User: How can a small binder grip a site where greasy aromatic rings sit among acidic side chains and exposed loop backbone? The target is a YopX protein domain-containing protein.

Target sequence: MENRFLSRGKRIDNGEWVKGNLIWSNDAEVGYEAIIIPTNDSNMYTKGGSRGDLGFENWHRVNETTICQCTGLSDKTGEIIFKNDIVDFLGHRGIVKFECGSFGIAYEKHIDWDEIQANIMPLTGCENTLYACENDNYISLWEIYWNFNDEDDSLSTVEVIGNIFDNPELLEV

Starting 70-residue minibinder: GKKIDVDLIVEVDEITDDIEKLVAYLRKKLEKFAVSPELLYMAIDKANFLASKLNEKYGTNIKLFYNIKL

Structure prediction before any mutation:
């Protein structure tokens, strides 16, 4: 995926997701602070003048609390992974977050990291190479990419199963 | 097309089977990620971390050096 600036948000007018280029303006009219312009069908145009006016016929106001940045990685089915997605990683359900300068999967309950490491050790042919997730219940997507020999910005062990906005039931015990 | 030539040089007081396995593993990873400077330096950081962890666990003195040709 070349468009690492892709964002999603829920449209204010109908509650449906739109993906595209986020424009955030602190000095916009009230209610127009966050707009997504779809990457396709934006109907971008210019008007005359030395600089021209830039306009878009297809743009959407979005609920700012639902705005999610893409991670730049895809899951095992080729679906783009966004912040606040709910994902399965080797049978463990977690939420995609951005922490300490990186995207990763955050878990609220204890994870059997020895079980995870058992899936890694046959791939490495050496001692345990998994780092830094055990005490924080957090694993960066880079650690997954490295340890599972992933290719083409795709995570072979991760599947998007929903998100925190559409699927709050997935977060219950 | 954009492969970076990287050689891993290992300095250690005593070579063990575990060290040989780590070195073979790291050479493969460095080769895989030597497709851009960004990925290569991330792989180098991880390699240094793993060597550091092994040193702590076994009291070894593994030092890693990298000969990079762009």
């Amino acid at each position: 995926m070349e468009n690492r600036f892709l964002s999603r948000g829920k449209r204010i007018d109908n509650g449906e997701w739109v993906k595209g280029n986020l424009i955030w303006s602190n000095d916009a009219e009230v209610g127009y602070e966050a707009i997504i312009i779809p990457t396709n069908d934006s109907n971008m145009y210019t008007k005359g003048g030395s600089r021209g006016d830039l306009g878009f016929e297809n743009w959407h106001r979005v609920n700012e609390t639902t705005i999610c940045q893409c991670t730049g990685l895809s899951d095992k089915t080729g679906e783009i992974i966004f912040k606040n997605d709910i994902v399965d990683f080797l049978g463990h359900r977690g939420i995609v977050k951005f922490e300490c300068g990186s995207f990763g999967i955050a878990y609220e309950k204890h994870i059997d990291w020895d079980e995870i490491q058992a899936n890694i050790m046959p791939l490495t042919g050496c001692e345990n190479t998994l780092y830094a997730c055990e005490n924080d219940n957090y694993i960066s997507l880079w650690e997954i990419y490295w340890n599972f020999n992933d290719e083409d910005d795709s995570l072979s062990t991760v599947e998007v199963i929903g998100n925190i906005f559409d699927n709050p039931e997935l977060l219950e015990v | 097309g954009k492969k970076i030539d990287v050689d891993l040089i290992v300095e250690v007081d005593e070579i063990t089977d575990d060290i040989e396995k780590l070195v073979a593993y790291l050479r493969k990873k460095l080769e895989k990620f030597a497709v851009s400077p960004e990925l290569l330096y991330m792989a180098i950081d991880k390699a240094n971390f793993l060597a550091s962890k092994l040193n702590e666990k076994y009291g070894t003195n593994i030092k890693l050096f990298y000969n990079i040709k762009l």

Model: It has to cover the rings while giving nearby polar groups partners to replace the water they lose. All structures and binding effects here are computed, and only experiments could confirm them. Every edit is in the binder, and residues numbered above 100 belong to the target.

User: What happens in the first step, with tyrosine 25 to leucine and lysine 57 to proline?

Model: Tyr25, in the first helix, touches Thr124, Cys126, Thr129 and Trp146, hydrogen-bonding to the last. Lys57, in the second, forms a salt bridge with Glu127. The variant scores below the start, with no reliable placement on the target. Leucine lacks the hydroxyl and proline strains helices, so either could be responsible.

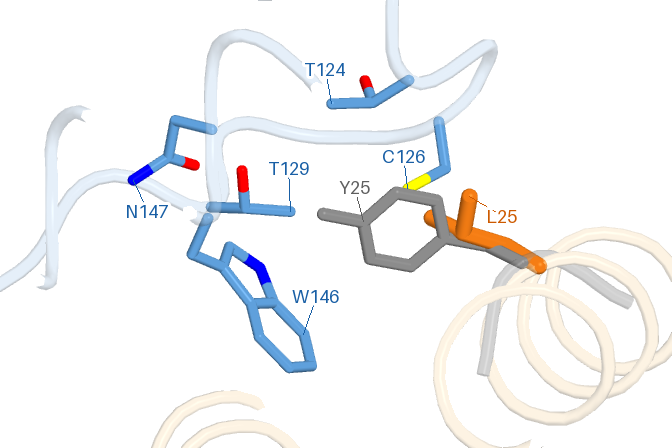
Tyrosine 25 to leucine, overlaid on the earlier pose near Thr129 and Trp146, with the old side chain gray, the new one orange and target residues blue. These views use one predicted model apiece and draw its polar contacts as dashes; the text goes by what most predictions agree on, which may be fewer bonds.

User: What about lysine 21 to arginine with lysine 29 to glutamate?

Model: Both lie in the first helix. Lys21 grazes Gly125 and Cys126, while Lys29 rests on Trp146 and hydrogen-bonds to its backbone and to Asn149. This pair is predicted to be very harmful, leaving the pose uncertain. Glutamate cannot donate those bonds and brings negative charge to an acidic surface, a plausible cause.

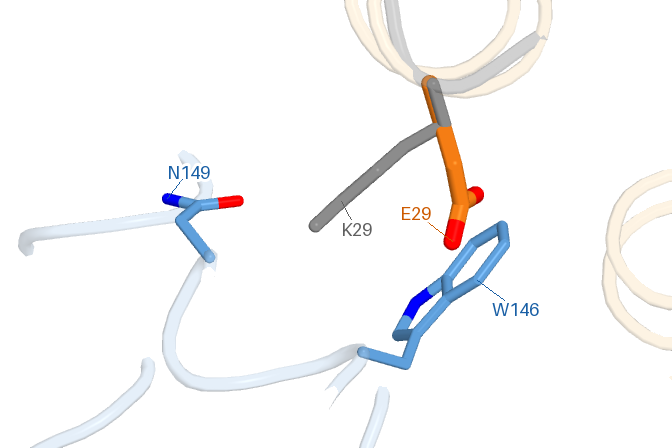
Lysine 29 to glutamate, overlaid on the earlier pose beside Trp146 and Asn149.

User: And leucine 39 to lysine with methionine 42 to arginine?

Model: In the second helix, Leu39 has no lasting contact and Met42 leans on Trp142. The result is expected to be a stronger binder and becomes the best design so far. Lys39 forms a salt bridge with Asp153, and Arg42 keeps the Trp142 contact. Positive charge probably suits this acidic edge, though neither edit is tested alone.

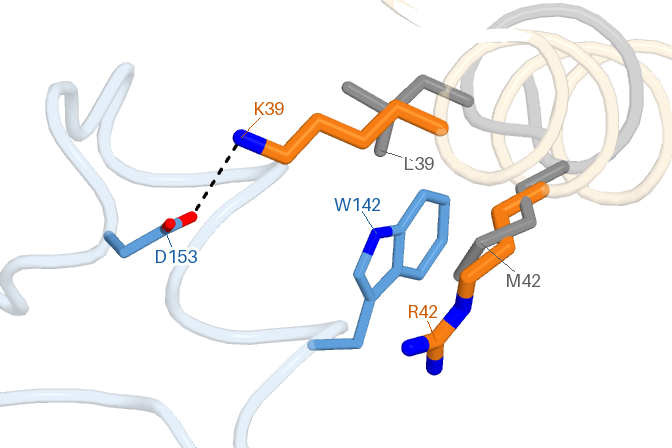
Methionine 42 to arginine and leucine 39 to lysine, with Trp142 and Asp153.

User: On that design, how do phenylalanine 33 to tyrosine and asparagine 48 to serine fare?

Model: Phe33, in the first helix, contacts Tyr145 and Trp146; Asn48, in the second, holds nothing steadily. The pair is predicted to be helpful and is kept. Tyr33 retains those contacts, reaches Trp142 and hydrogen-bonds to the backbone of Tyr145 and Asp150, although the binder's Lys32 loses its own bond to Asp150. Ser48 stays out of contact, so the added hydroxyl at 33 is the likelier explanation.

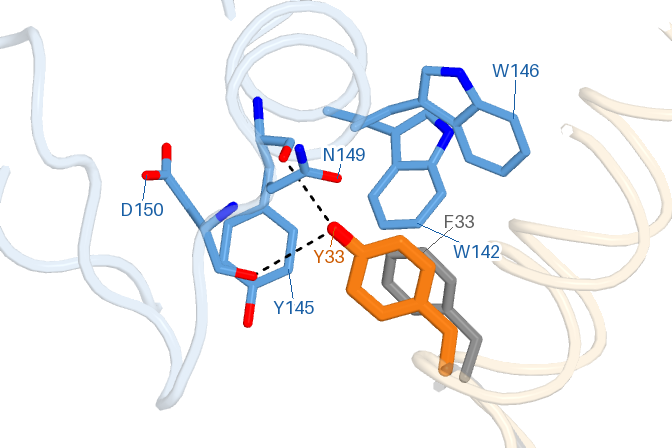
Phenylalanine 33 to tyrosine, with Trp142, Tyr145, Trp146 and Asp150.

User: What does leucine 54 to phenylalanine do?

Model: Leu54, in the second helix, has no consistent target partner. The variant scores above the best design so far and replaces it. Phe54 meets Cys126, perhaps because the larger ring spans a gap. The first helix also shifts its contacts: Asp18, Lys21 and Leu22 touch Gly125, Thr124 and Leu123 respectively, while Tyr25 leaves Thr124 and Cys126.

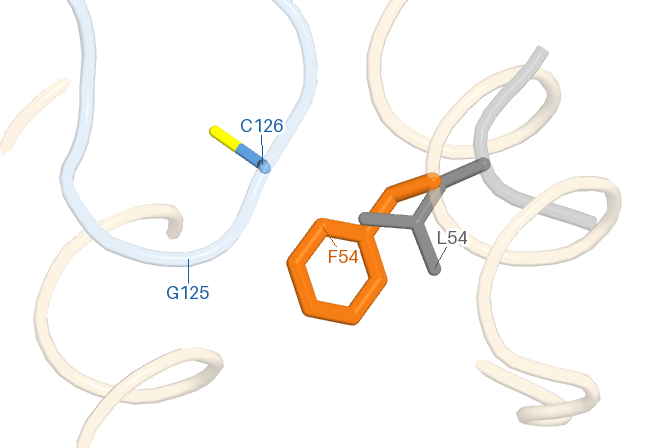
Leucine 54 to phenylalanine, beside Gly125 and Cys126.

User: And proline 37 to glutamate?

Model: Pro37, early in the second helix, makes no steady contact. The edit is predicted to be harmless but brings no gain, so it is not kept. Glu37 finds no partner either, which probably explains the tie.

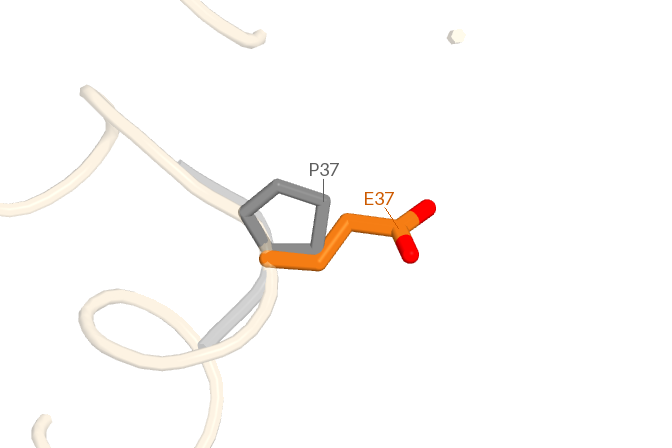
Proline 37 to glutamate, with no target residue close enough to draw.

User: What of leucine 22 to tyrosine, tyrosine 25 to phenylalanine, lysine 46 to isoleucine and phenylalanine 54 to asparagine?

Model: Leu22 touches Leu123, Tyr25 hydrogen-bonds to Trp146, and Phe54 meets Cys126. Lys46, in the second helix, lies against Trp146, pairs with Glu143 and bonds to the Thr129 backbone. This variant is expected to be a much weaker binder, and no dependable pose emerges. Losing the polar tips at 25 and 46 may matter, but the blame cannot be assigned.

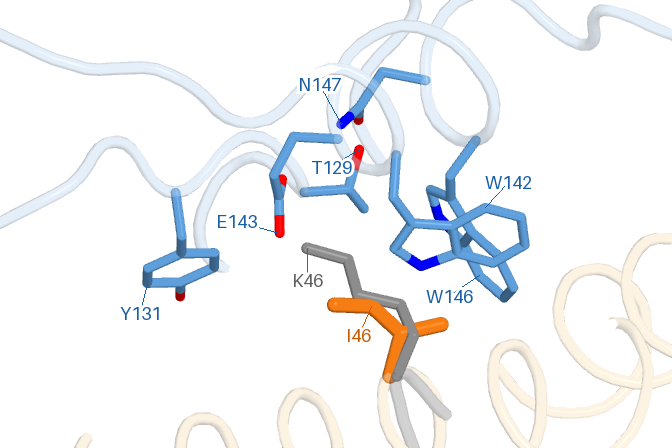
Lysine 46 to isoleucine, overlaid on the earlier pose near Thr129, Glu143 and Trp146.

User: How about leucine 50 to proline with lysine 57 to leucine?

Model: Leu50, in the second helix, nestles among Thr129, Tyr131 and Trp146, and Lys57 rests against Glu127. The variant scores far below the best design so far, without a settled position. Proline likely distorts the helix at a central contact, and leucine offers Glu127 no charge.

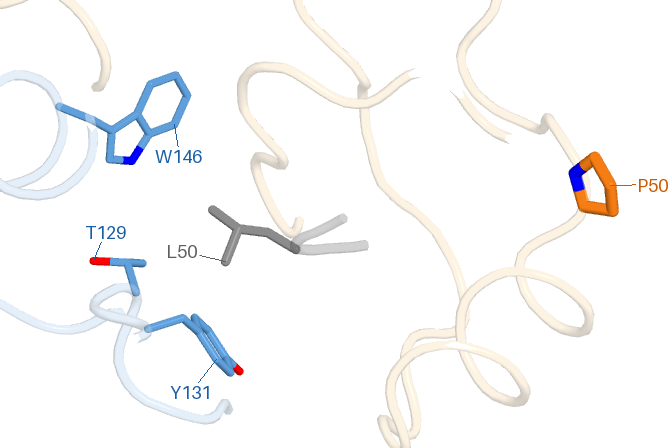
Leucine 50 to proline, overlaid on the earlier pose among Thr129, Tyr131 and Trp146.

User: What follows from leucine 26 to valine, lysine 39 to tryptophan, alanine 47 to tryptophan and leucine 50 to phenylalanine?

Model: Leu26 and Ala47, on opposite helices, brush Trp146. Lys39 contacts Tyr145 and Asp153, and Leu50 sits by Thr129, Tyr131 and Trp146. Together the edits are predicted to be very harmful, and the placement is unreliable. Bulky rings may crowd Trp146, and tryptophan at 39 cannot form the salt bridge.

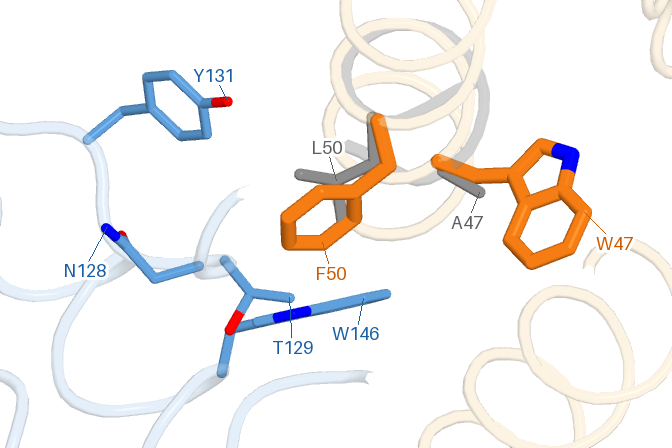
Leucine 50 to phenylalanine and alanine 47 to tryptophan, overlaid on the earlier pose near Tyr131 and Trp146.

User: And lysine 32 to glutamate, tyrosine 33 to arginine, arginine 42 to tyrosine and lysine 57 to methionine?

Model: Lys32, in the first helix, touches Asn149 and pairs with Glu151. Tyr33 covers Trp142, Tyr145 and Trp146, Arg42 meets Trp142, and Lys57 meets Glu127. A much weaker binder is expected. It docks differently, with Glu32 on Tyr131, Arg33 on Thr129, Tyr42 on Cys126 and Trp146, and Met57 on Phe103. Reversing a charge and removing the ring at 33 may undo the original fit.

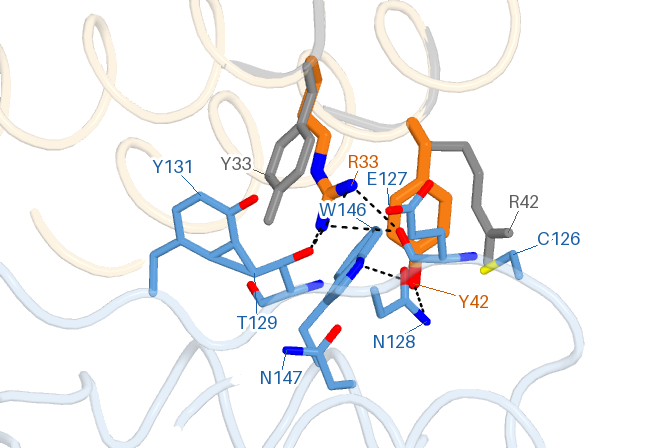
Tyrosine 33 to arginine and arginine 42 to tyrosine, with the old binder overlaid on the new pose near Cys126, Thr129 and Trp146.

User: What about aspartate 18 to glycine, lysine 21 to histidine, proline 37 to glutamate and tyrosine 66 to phenylalanine?

Model: In the first helix, Asp18 touches Gly125 and Lys21 touches Thr124. Pro37 and the strand residue Tyr66 have no regular partners. This set scores above the best design so far and is carried forward. His21 lies against Gly125 and Cys126 and hydrogen-bonds to the Gly125 backbone, while the other new residues make no steady contact. Tyr25 regains Thr124 and Cys126, as Phe54 leaves Cys126 and the Leu123 contacts fade. Histidine's fit to the loop may explain the gain, but it is not isolated.

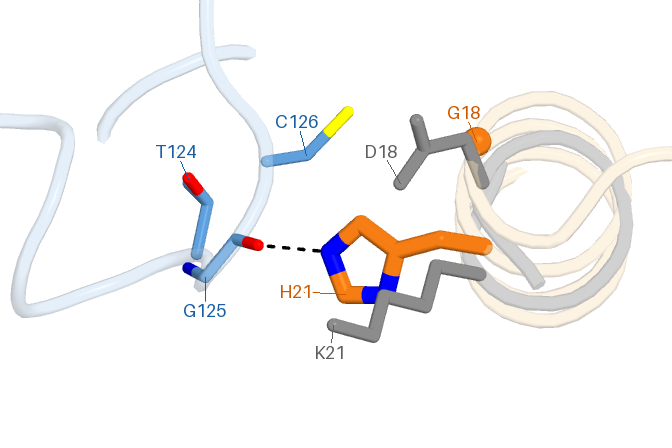
Lysine 21 to histidine and aspartate 18 to glycine, beside Thr124, Gly125 and Cys126.

User: How do arginine 42 to isoleucine and leucine 50 to valine fare?

Model: Arg42 leans on Trp142, and Leu50 on Thr129, Tyr131 and Trp146. The pair is predicted to be very harmful, with no trustworthy pose. Both replacements are shorter and branch near the backbone, so they may fall short of the rings and suit a helix less well.

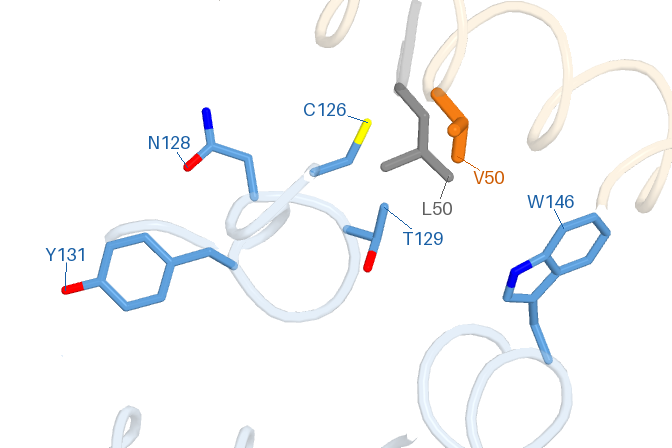
Leucine 50 to valine, with Thr129, Tyr131 and Trp146.

User: And lysine 32 to arginine with lysine 39 to arginine?

Model: Lys32 touches Asn149 and pairs with Glu151; Lys39 touches Tyr145 and pairs with Asp153. The variant scores far below the best design so far. Both salt bridges survive, but Arg39 loses Tyr145, His21 loses Cys126 and its Gly125 bond, and Leu26 leaves Trp146. The bulkier tips may nudge the binder out of position despite the unchanged charge.

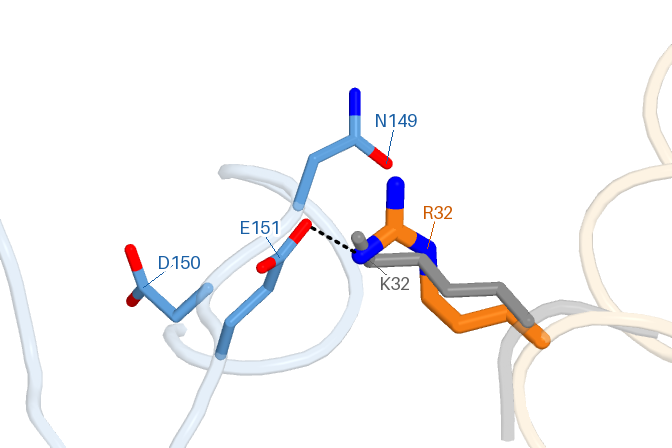
Lysine 32 to arginine, beside Asn149, Asp150 and Glu151.

User: What does phenylalanine 49 to tyrosine do?

Model: Phe49, in the second helix, rests on Tyr131. The variant is expected to be a weaker binder. Tyr49 keeps that contact and Lys57 gains a salt bridge with Glu127, so the contacts do not explain the drop.

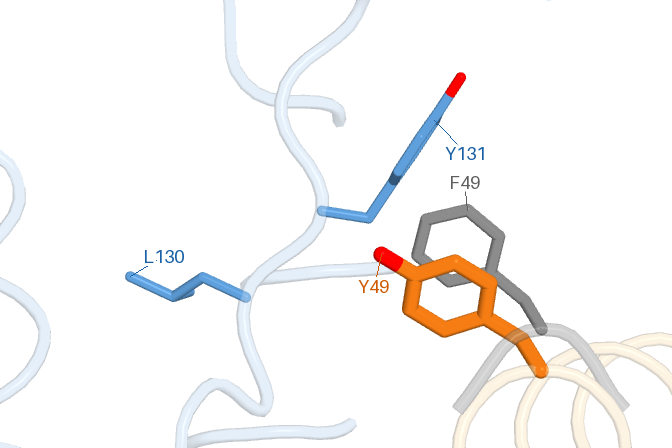
Phenylalanine 49 to tyrosine, beside Leu130 and Tyr131.

User: And histidine 21 to methionine with alanine 43 to isoleucine?

Model: His21 holds Gly125 and Cys126, and Ala43, in the second helix, sits against Trp146. These edits are predicted to be very harmful, leaving the docking unresolved. Methionine gives up the hydrogen bond, and isoleucine may be too large beside Trp146.

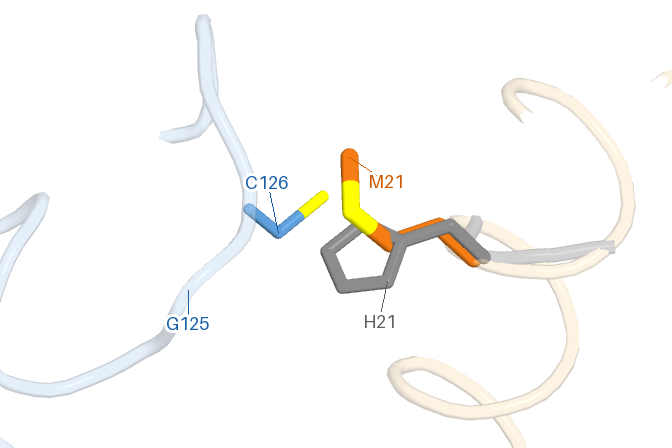
Histidine 21 to methionine, overlaid on the earlier pose beside Gly125 and Cys126.

User: Which design is best overall, and what does this target want?

Model: The best comes from the step that introduces His21. It scores far above the start, with a confidently modelled interface.

Final sequence: GKKIDVDLIVEVDEITDGIEHLVAYLRKKLEKYAVSEEKLYRAIDKASFLASKFNEKYGTNIKLFFNIKL

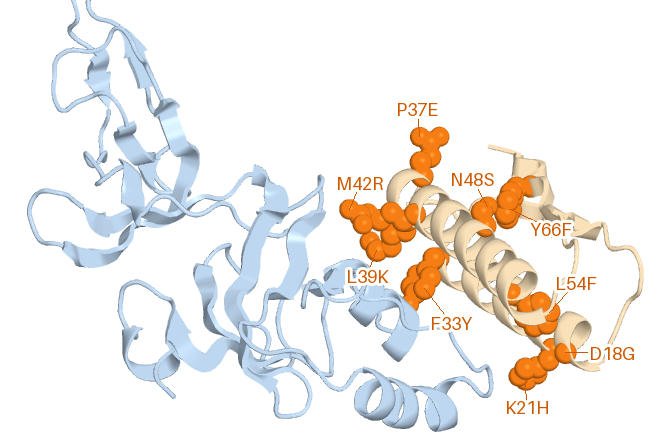
The final complex, with the target pale blue, the binder pale orange and side chains that differ from the start as orange spheres.

The predictions favor a snug fit around the target's Trp146, supplied by the binder's Tyr25, Leu26, Lys29, Tyr33, Ala43, Lys46 and Leu50. They favor side chains that both cover the surface and hydrogen-bond: histidine at 21, tyrosine at 25 and 33, and lysine at 29 and 46. Phenylalanine is preferred at 49, against Tyr131, and over leucine at 54, though its Cys126 contact does not persist.

Charges match the target too: Lys32, Lys39 and Lys46 pair with Glu151, Asp153 and Glu143, and the binder's Glu38 pairs with the target's Arg4. Long Arg42 covers Trp142.

The predictions argue against prolines within the second helix, extra bulk beside Trp146, replacing Leu50, acids at 29 or 32, and arginines at both 32 and 39. These warnings come from combined edits, so the share of each remains uncertain.